# Side-chain replacements in a nanobody directed at a DUF6924 protein

The target is a DUF6924 domain-containing protein from the fungus Ceraceosorus, or possibly one domain of it.

Target sequence: MAPSPIFNLSAQDADKILSEIRSSGYIREVASDVPPEESGLWDVVHFVPDSFSPSAKLENQEAIIDHAVETLEKQEWDSTAIVVADERTAKDGSLLIYNVDSTQPKGKRLVGKLRAVPRSVIEVVCNLQVSNMDLKEYANCIKEGDVFDAGS

Starting nanobody sequence: QVQLQESGGGLVQAGGSLRLSCAASGGSSFFLLMAWFRQAPGKAREFAAGIRASGDKTDYEDSVKGRFTISRDNAKNTMYLQMNSLKPEDTAVYYCAAARLTSNSGPWVESNYKYWGKGTQVTVSS

Backbone model:
């Protein structure tokens, strides 16, 4: 399974962000008979190694999406879901998720976006990667501007 | 722990109606998929009806299409199955099921569902 990339555009520690994503009881509930690290869910999202990141700034939505589609997919990353830690992450801990259609031309690749608590990120990303649902399943369950939380 | 509780089963004459309910409690309030599976005497458990989190995407096993209507009320964290025009072959234990994940095999495959109720008996007499 190819991982979905996390981009850290915040001042937050990357290891702390990933630890919070992995701290949910969700992995244990879904894959209850194995250690979390062996669930197949532990690595469904990961930070992009510096060797794959361009020196150019990835400061806006389109640049991040286009980098994932045009560069990271060639490096065995899944661009269907992209996770971003941004300025709001430093304030309330929430993470931004882009749902992307890589078959579309530049400027038309964003299908939707959702802000979620870290413990809900893995389940959203897993389901987007399967490609038989879209982000509206989650976004329609919350008010605009709210943070999605599947519960513990 | 997440718990699913079915209600509304019982004995009904052919042509009658029942409404099953499934309330979720004890944990996550969000499930991507909810479904009713049923198991007739001596048969394997099978998919009957399913509904996605958005509430507007549903699917039905062919033998119940047009007679059964699945719905969910996210504010009450409850799923319903309205069963009309019941037939003796609808006699089964009906299980509420929920999943946080779908799969490449599709959303209504039994193996997706990690959360199950204990089942409620529906008996349709001739």
């Amino acid at each position: 399974m190819a991982p979905s990339p996390i981009f850290n555009l915040s001042a937050q520690d990357a290891d702390k962000i990933l630890s919070e994503i992995r701290s949910s009881g969700y992995i244990r509930e879904v894959a209850s008979d194995v250690p979390p690290e062996e669930s197949g869910l532990w690595d469904v999202v990961h930070f992009v190694p510096d060797s794959f990141s361009p020196s150019a700034k990835l400061e806006n939505q389109e640049a991040i999406i286009d980098h994932a589609v045009e560069t990271l997919e060639k490096q065995e990353w899944d661009s269907t879901a992209i996770v971003v830690a941004d300025e709001r992450t430093a304030k309330d801990g929430s993470l931004l998720i882009y749902n992307v259609d890589s078959t579309q031309p530049k400027g038309k690749r964003l299908v939707g976006k959702l802000r979620a608590v870290p413990r809900s990120v893995i389940e959203v990303v897993c389901n987007l990667q399967v490609s038989n649902m879209d982000l509206k399943e989650y976004a329609n369950c919350i008010k605009e501007g709210d943070v999605f939380d599947a519960g513990s | 722990q997440v718990q699913l509780q079915e209600s509304g089963g019982g004995l009904v004459q052919a042509g009658g109606s029942l409404r099953l309910s499934c309330a979720a409690s004890g944990g996550s309030s969000f499930f991507l998929l909810m479904a009713w599976f049923r198991q007739a005497p001596g048969k394997a458990r099978e998919f009957a009806a399913g509904i996605r989190a958005s509430g507007d995407k549903t699917d039905y096993e062919d033998s119940v299409k047009g007679r059964f209507t699945i719905s969910r009320d996210n504010a009450k964290n409850t799923m319903y199955l309205q069963m009309n025009s019941l037939k003796p072959e609808d006699t089964a234990v009906y299980y509420c099921a929920a999943a946080r994940l779908t799969s490449n095999s599709g959303p209504w495959v039994e193996s997706n569902y990690k959360y199950w109720g204990k089942g409620t008996q529906v008996t349709v007499s001739s």

The site on the target combines helical residues (Y26, E29, V30, E123, N127, V130 and most of K136 to C141) with the loops N132 to D134 and F148 to S152. Numbering runs sequentially along each chain and follows no antibody scheme. All structures are predicted, and every binding outcome is computed from them rather than measured. Each candidate is made from the best design so far, called the template, and compared with it.

## 1. Position 101 in CDR3

Replacing L with A at position 101 sharply lowers predicted affinity. In the template, the leucine rests against target Y26, whereas the alanine variant cannot be placed reliably on the target. A methyl group may be too short to reach the tyrosine ring.

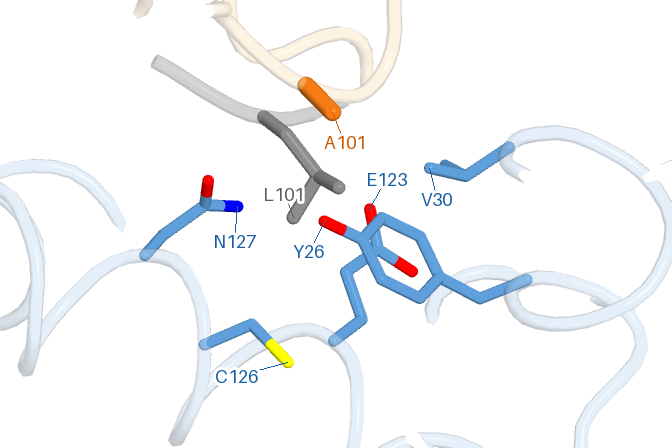
L to A at position 101, with the old side chain gray, the new one orange and target residues, including Y26 and V30, blue. Throughout, dashed lines are the polar contacts of just the one model drawn; the text goes by what most predictions agree on, which may be fewer bonds.

## 2. Position 32 in CDR1

In the variant with L to Y at position 32, the binder's modelled hold on the target is much weaker. The leucine nestles among target N127, M133 and E137, and with tyrosine no dependable binding arrangement emerges. The space plausibly cannot accommodate a longer, rigid ring.

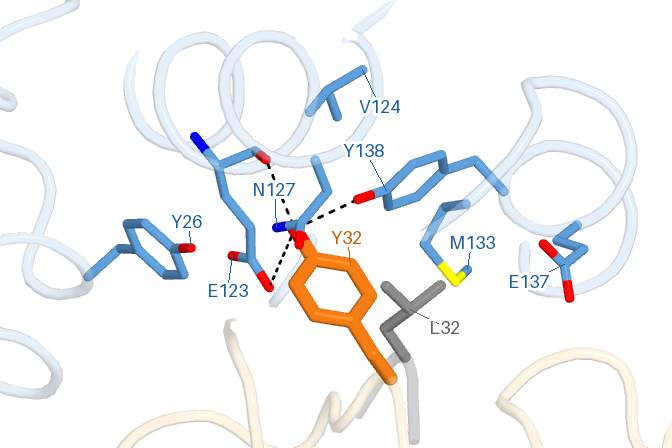
L to Y at position 32, with target N127, M133, E137 and Y138.

## 3. Position 100 in CDR3

Under R to W at position 100, interaction with the target is predicted to be strongly disfavoured. The arginine forms salt bridges with target E29 and E123, lies against Y26 and hydrogen-bonds through its backbone to N127. The tryptophan variant finds no convincing position, perhaps because a neutral indole cannot pair with the glutamates' charges.

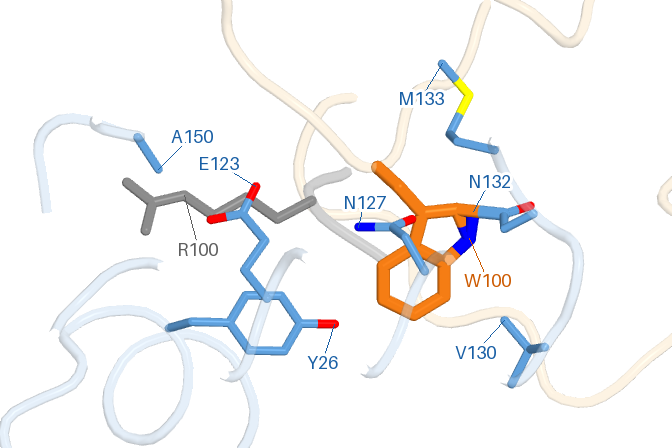
R to W at position 100, with target Y26, E123 and N127.

## 4. Positions 28 and 104 in CDR1 and CDR3

Given S to V at position 28 and N to Q at position 104, predicted binding rises. Residue 28 only grazes target A150 to S152, with valine also brushing E29, and residue 104 stays at the fringe of target V130. A backbone hydrogen bond appears between binder G27 and target S152. This may reflect a better-seated CDR1, but neither replacement can be credited alone. Both enter the template.

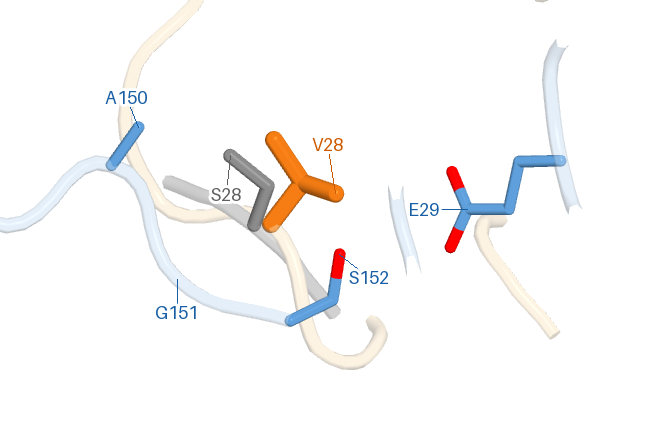
S to V at position 28, with target E29, A150, G151 and S152.

## 5. Position 52 in CDR2

If the binder takes on R to S at position 52, its engagement with the target is expected to be enhanced. Arginine contacts target M133 and forms a salt bridge with E137, while serine hydrogen-bonds to E137. Binder S54 now also leans on that glutamate, and binder K57 meets target M133. The smaller residue may let CDR2 settle closer, outweighing the lost charge pair. Serine is carried forward.

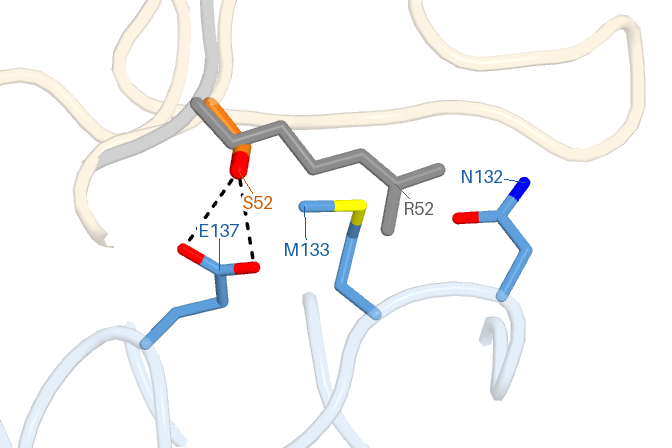
R to S at position 52, with target N132, M133 and E137.

## 6. Position 100 in CDR3

The effect of R to T at position 100 is a large fall in computed affinity. Threonine keeps the backbone hydrogen bond to target N127 but gives up Y26 and the salt bridges with E29 and E123. Binder G27 also loses its bond to target S152, and binder L32 its contact with target Y138. With both a large and a small neutral residue faring badly, arginine's charge and reach appear to matter.

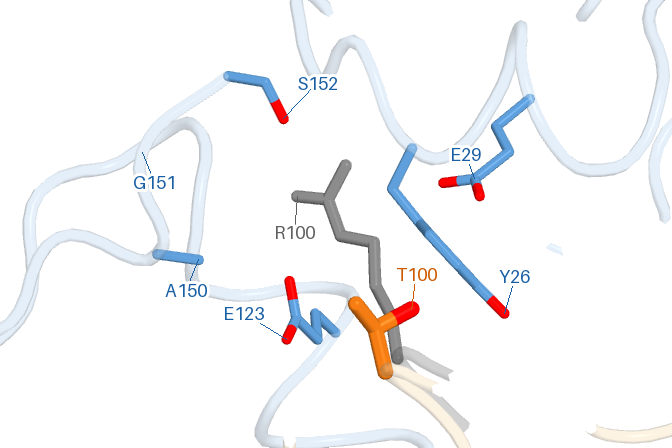
R to T at position 100, with target Y26, E29 and E123.

## 7. Positions 27 and 115 in CDR1 and CDR3

With G to Q at position 27 and Y to Q at position 115, the predicted hold on the target is far weaker. In the template, G27 bonds backbone to backbone with target S152, and Y115 hydrogen-bonds to target E29. The variant yields no trustworthy complex, and either replacement could be responsible.

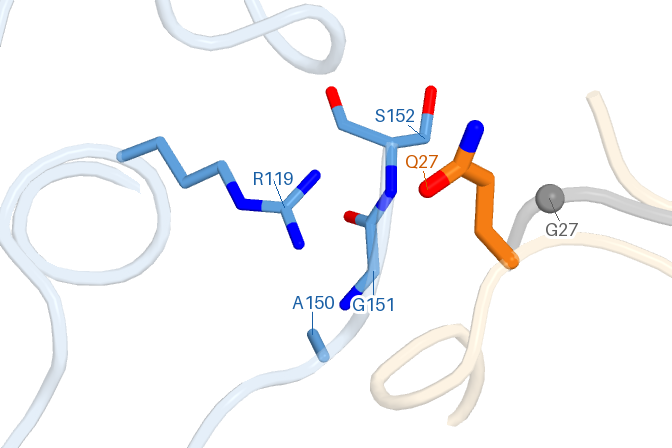
G to Q at position 27, with the variant laid onto the template's pose near target R119, A150, G151 and S152.

## 8. Positions 29 and 54 in CDR1 and CDR2

Under S to W at position 29 and S to G at position 54, the modelled interaction is essentially unaffected. Residue 29 keeps its backbone bond with target A150 and trades a side-chain hydrogen bond for packing against that alanine. Residue 54 retains only its backbone bond to target E137, whose charge now lies near the similarly charged binder D56. The backbone bonds may suffice, or gains and losses may cancel. The template is unchanged.

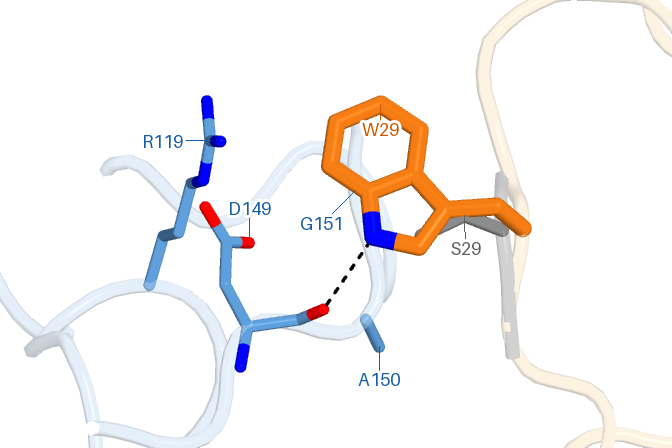
S to W at position 29, with target R119, D149, A150 and G151.

## 9. Positions 102 and 107 in CDR3

Given T to R at position 102 and P to T at position 107, computed binding drops steeply. T102 fits against target V130, N132 and M133, with hydrogen bonds to N127 and N132. Arginine loses those bonds and touches only target S131 and M133. Residue 107 gives up its faint contact with target N132 and M133, although binder S29 gains a bond to the backbone of target D149. The contacts suggest position 102 as the cause, but it is not tested alone.

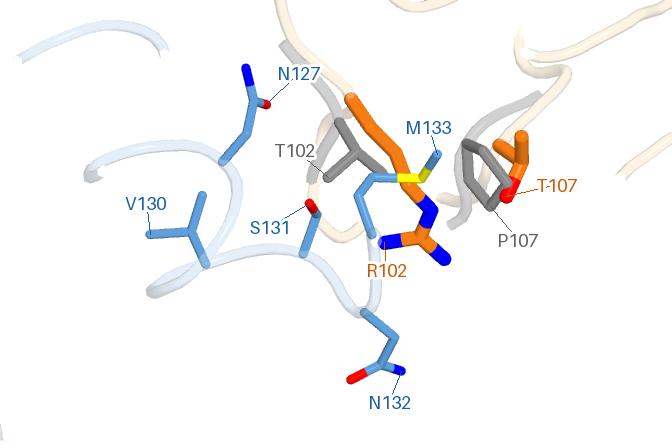
T to R at position 102 and P to T at position 107, with target N127 and V130 to M133.

## 10. Position 54 in CDR2

If the binder takes on S to R at position 54, engagement is predicted to be impaired. The backbone bond to target E137 survives, but the serine hydroxyl's bond is gone. Arginine spreads over target K136, E137 and N140, bringing its positive charge near the lysine's. Binder D56 also approaches target E137, and binder F30 loses its backbone bond with target A150. Repulsion between like charges probably outweighs the added surface.

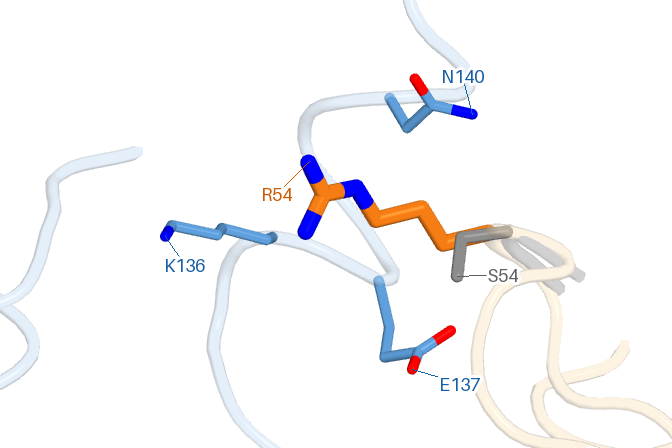
S to R at position 54, with target K136, E137 and N140.

## 11. Position 30 in CDR1

Changing F to L at position 30 leaves predicted affinity about the same. Phenylalanine sits among target Y138, C141, F148 and A150 and shares a backbone bond with A150, whereas leucine reaches only C141 and F148. New contacts from binder S29 to target D149 and from binder A53 to target E137 may compensate. The template keeps phenylalanine.

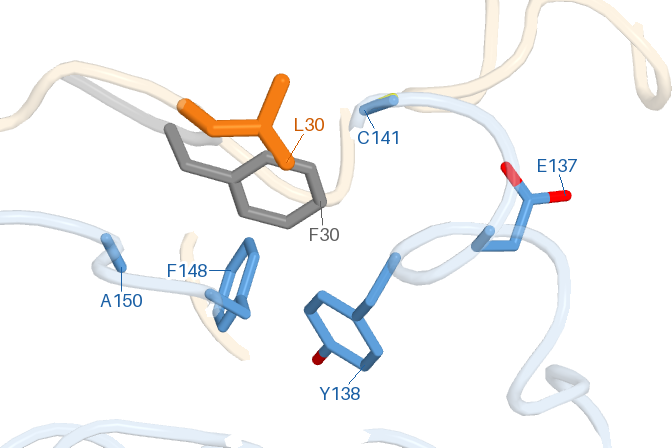
F to L at position 30, with target Y138, C141, F148 and A150.

## 12. Positions 30 and 102 in CDR1 and CDR3

In the variant with F to M at position 30 and T to I at position 102, the computed hold is much weaker. Methionine, like leucine, keeps only target C141 and F148. Isoleucine preserves the backbone bond to target N127 but loses the contact with V130 and, lacking a hydroxyl, the hydrogen bond to N132. Binder S29 again bonds to target D149, while binder L32 parts from target E137. Since similar losses at position 30 are tolerated with leucine, suspicion falls on position 102, though without proof.

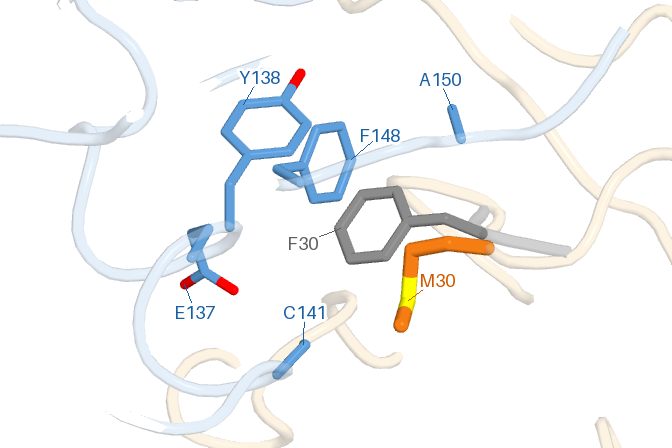
F to M at position 30, with target Y138, C141, F148 and A150.

## 13. Position 107 in CDR3

Under P to R at position 107, interaction is expected to be heavily disfavoured. Proline only skims target N132 and M133. Arginine hydrogen-bonds to the backbone of target V130, and binder R100 adds packing against target E29. These gains do not explain the result. One possibility is that proline's rigid ring helps shape CDR3.

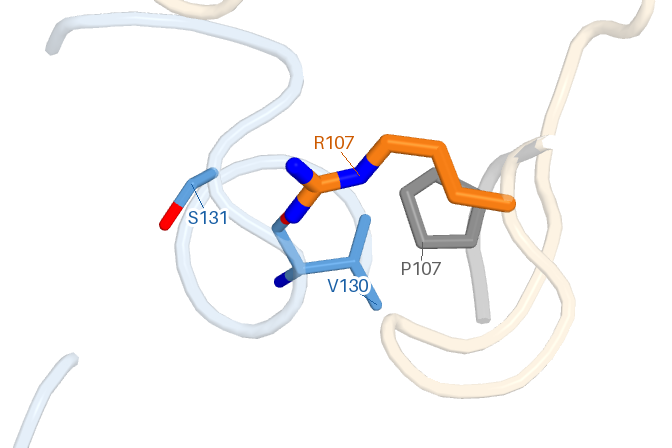
P to R at position 107, with the old binder laid onto the new pose beside target V130 and S131.

## 14. Position 30 in CDR1

Given F to H at position 30, modelled binding rises. Histidine keeps the ring contacts with target Y138, C141, F148 and A150 and adds a hydrogen bond to the backbone of E137, although the backbone bond with A150 is not seen here. Binder S29 bonds to target D149, and binder P107 settles against target M133. The pocket seems to suit a flat ring that also offers a polar atom. Histidine joins the template.

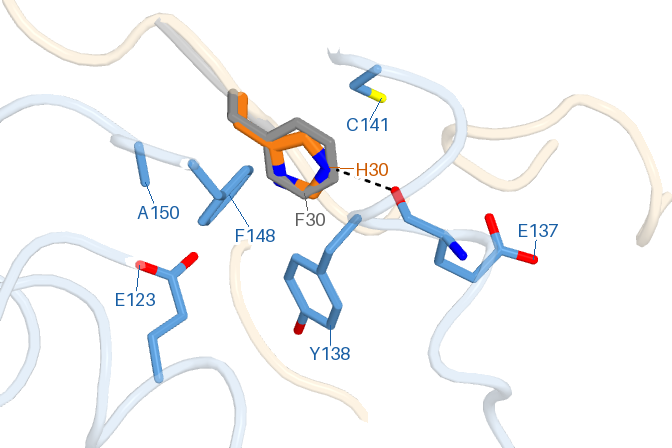
F to H at position 30, with target E137, Y138, C141, F148 and A150.

## 15. Positions 27 and 101 in CDR1 and CDR3

If the binder takes on G to P at position 27 and L to T at position 101, its predicted engagement is enhanced. Proline retains the backbone bond with target S152 and adds packing there. Threonine exchanges leucine's nonpolar contacts with target Y26 and V30 for a hydrogen bond to Y26, which alanine's side chain cannot supply. Either or both may account for the gain, and both are carried forward.

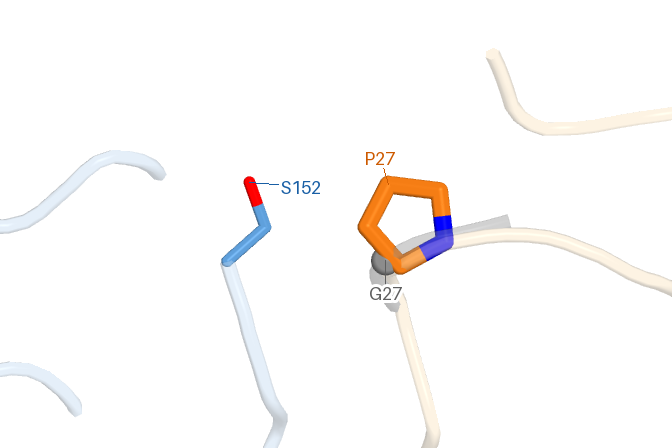
G to P at position 27, with target S152.

## 16. Position 115 in CDR3

Replacing Y with V at position 115 greatly lowers computed affinity. Tyrosine lies against target E29 and hydrogen-bonds to it, while the valine variant has no reliably modelled placement. Valine probably lacks both the reach and the hydrogen-bond donor for this contact. Loss of the same tyrosine could also account for candidate 7.

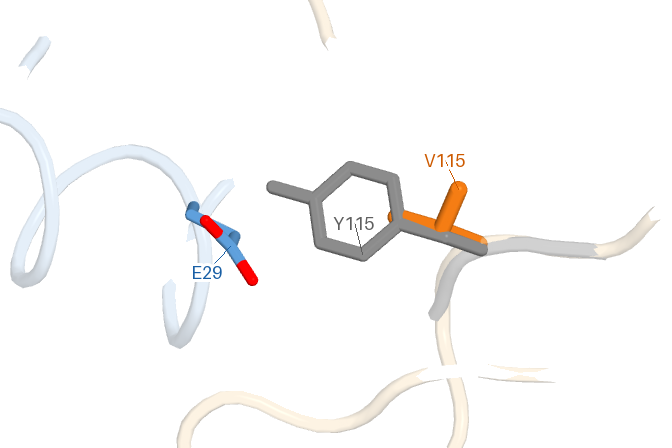
Y to V at position 115, with the variant laid onto the template's pose beside target E29.

## The resulting design and the target's preferences

Candidate 15 is the best design overall, with a confidently modelled interface and far better predicted binding than the start. It carries the new residues P27, V28, H30, S52, T101 and Q104.

Final sequence: QVQLQESGGGLVQAGGSLRLSCAASGPVSHFLLMAWFRQAPGKAREFAAGISASGDKTDYEDSVKGRFTISRDNAKNTMYLQMNSLKPEDTAVYYCAAARTTSQSGPWVESNYKYWGKGTQVTVSS

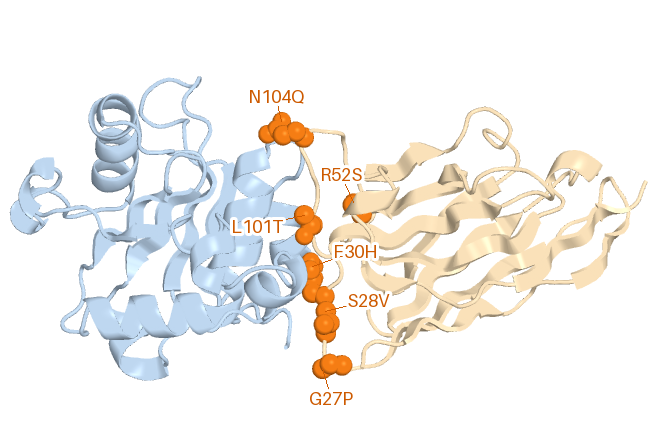
The whole final complex, with the target pale blue, the binder pale orange and side chains that differ from the start as orange spheres.

In CDR3, the predictions favour a long, positive R100 between target E29 and E123, and a tyrosine at position 115 that can hydrogen-bond to target E29. Position 101 appears to need a side chain that engages target Y26, by packing or by hydrogen bonding. A compact hydroxyl-bearing residue seems to suit position 102 beside target N132, although that evidence comes from paired replacements. Proline is best retained at position 107.

In CDR1, they favour histidine at position 30, in the pocket lined by target Y138, C141 and F148, and leucine over tyrosine at position 32. Binder P27 and V28 sit beside the target's terminal loop, but their benefit, like that of T101 and Q104, is not isolated. In CDR2, small polar residues at positions 52 and 54 suit target E137.

The predictions argue against removing binder R100 or Y115, trimming position 101 to alanine, or adding arginine simply because the site contains acidic residues. Every candidate that introduces arginine, at position 54, 102 or 107, fares worse, and removing it from position 52 helps. Positive charge appears useful only where its geometry matches the target's carboxylates.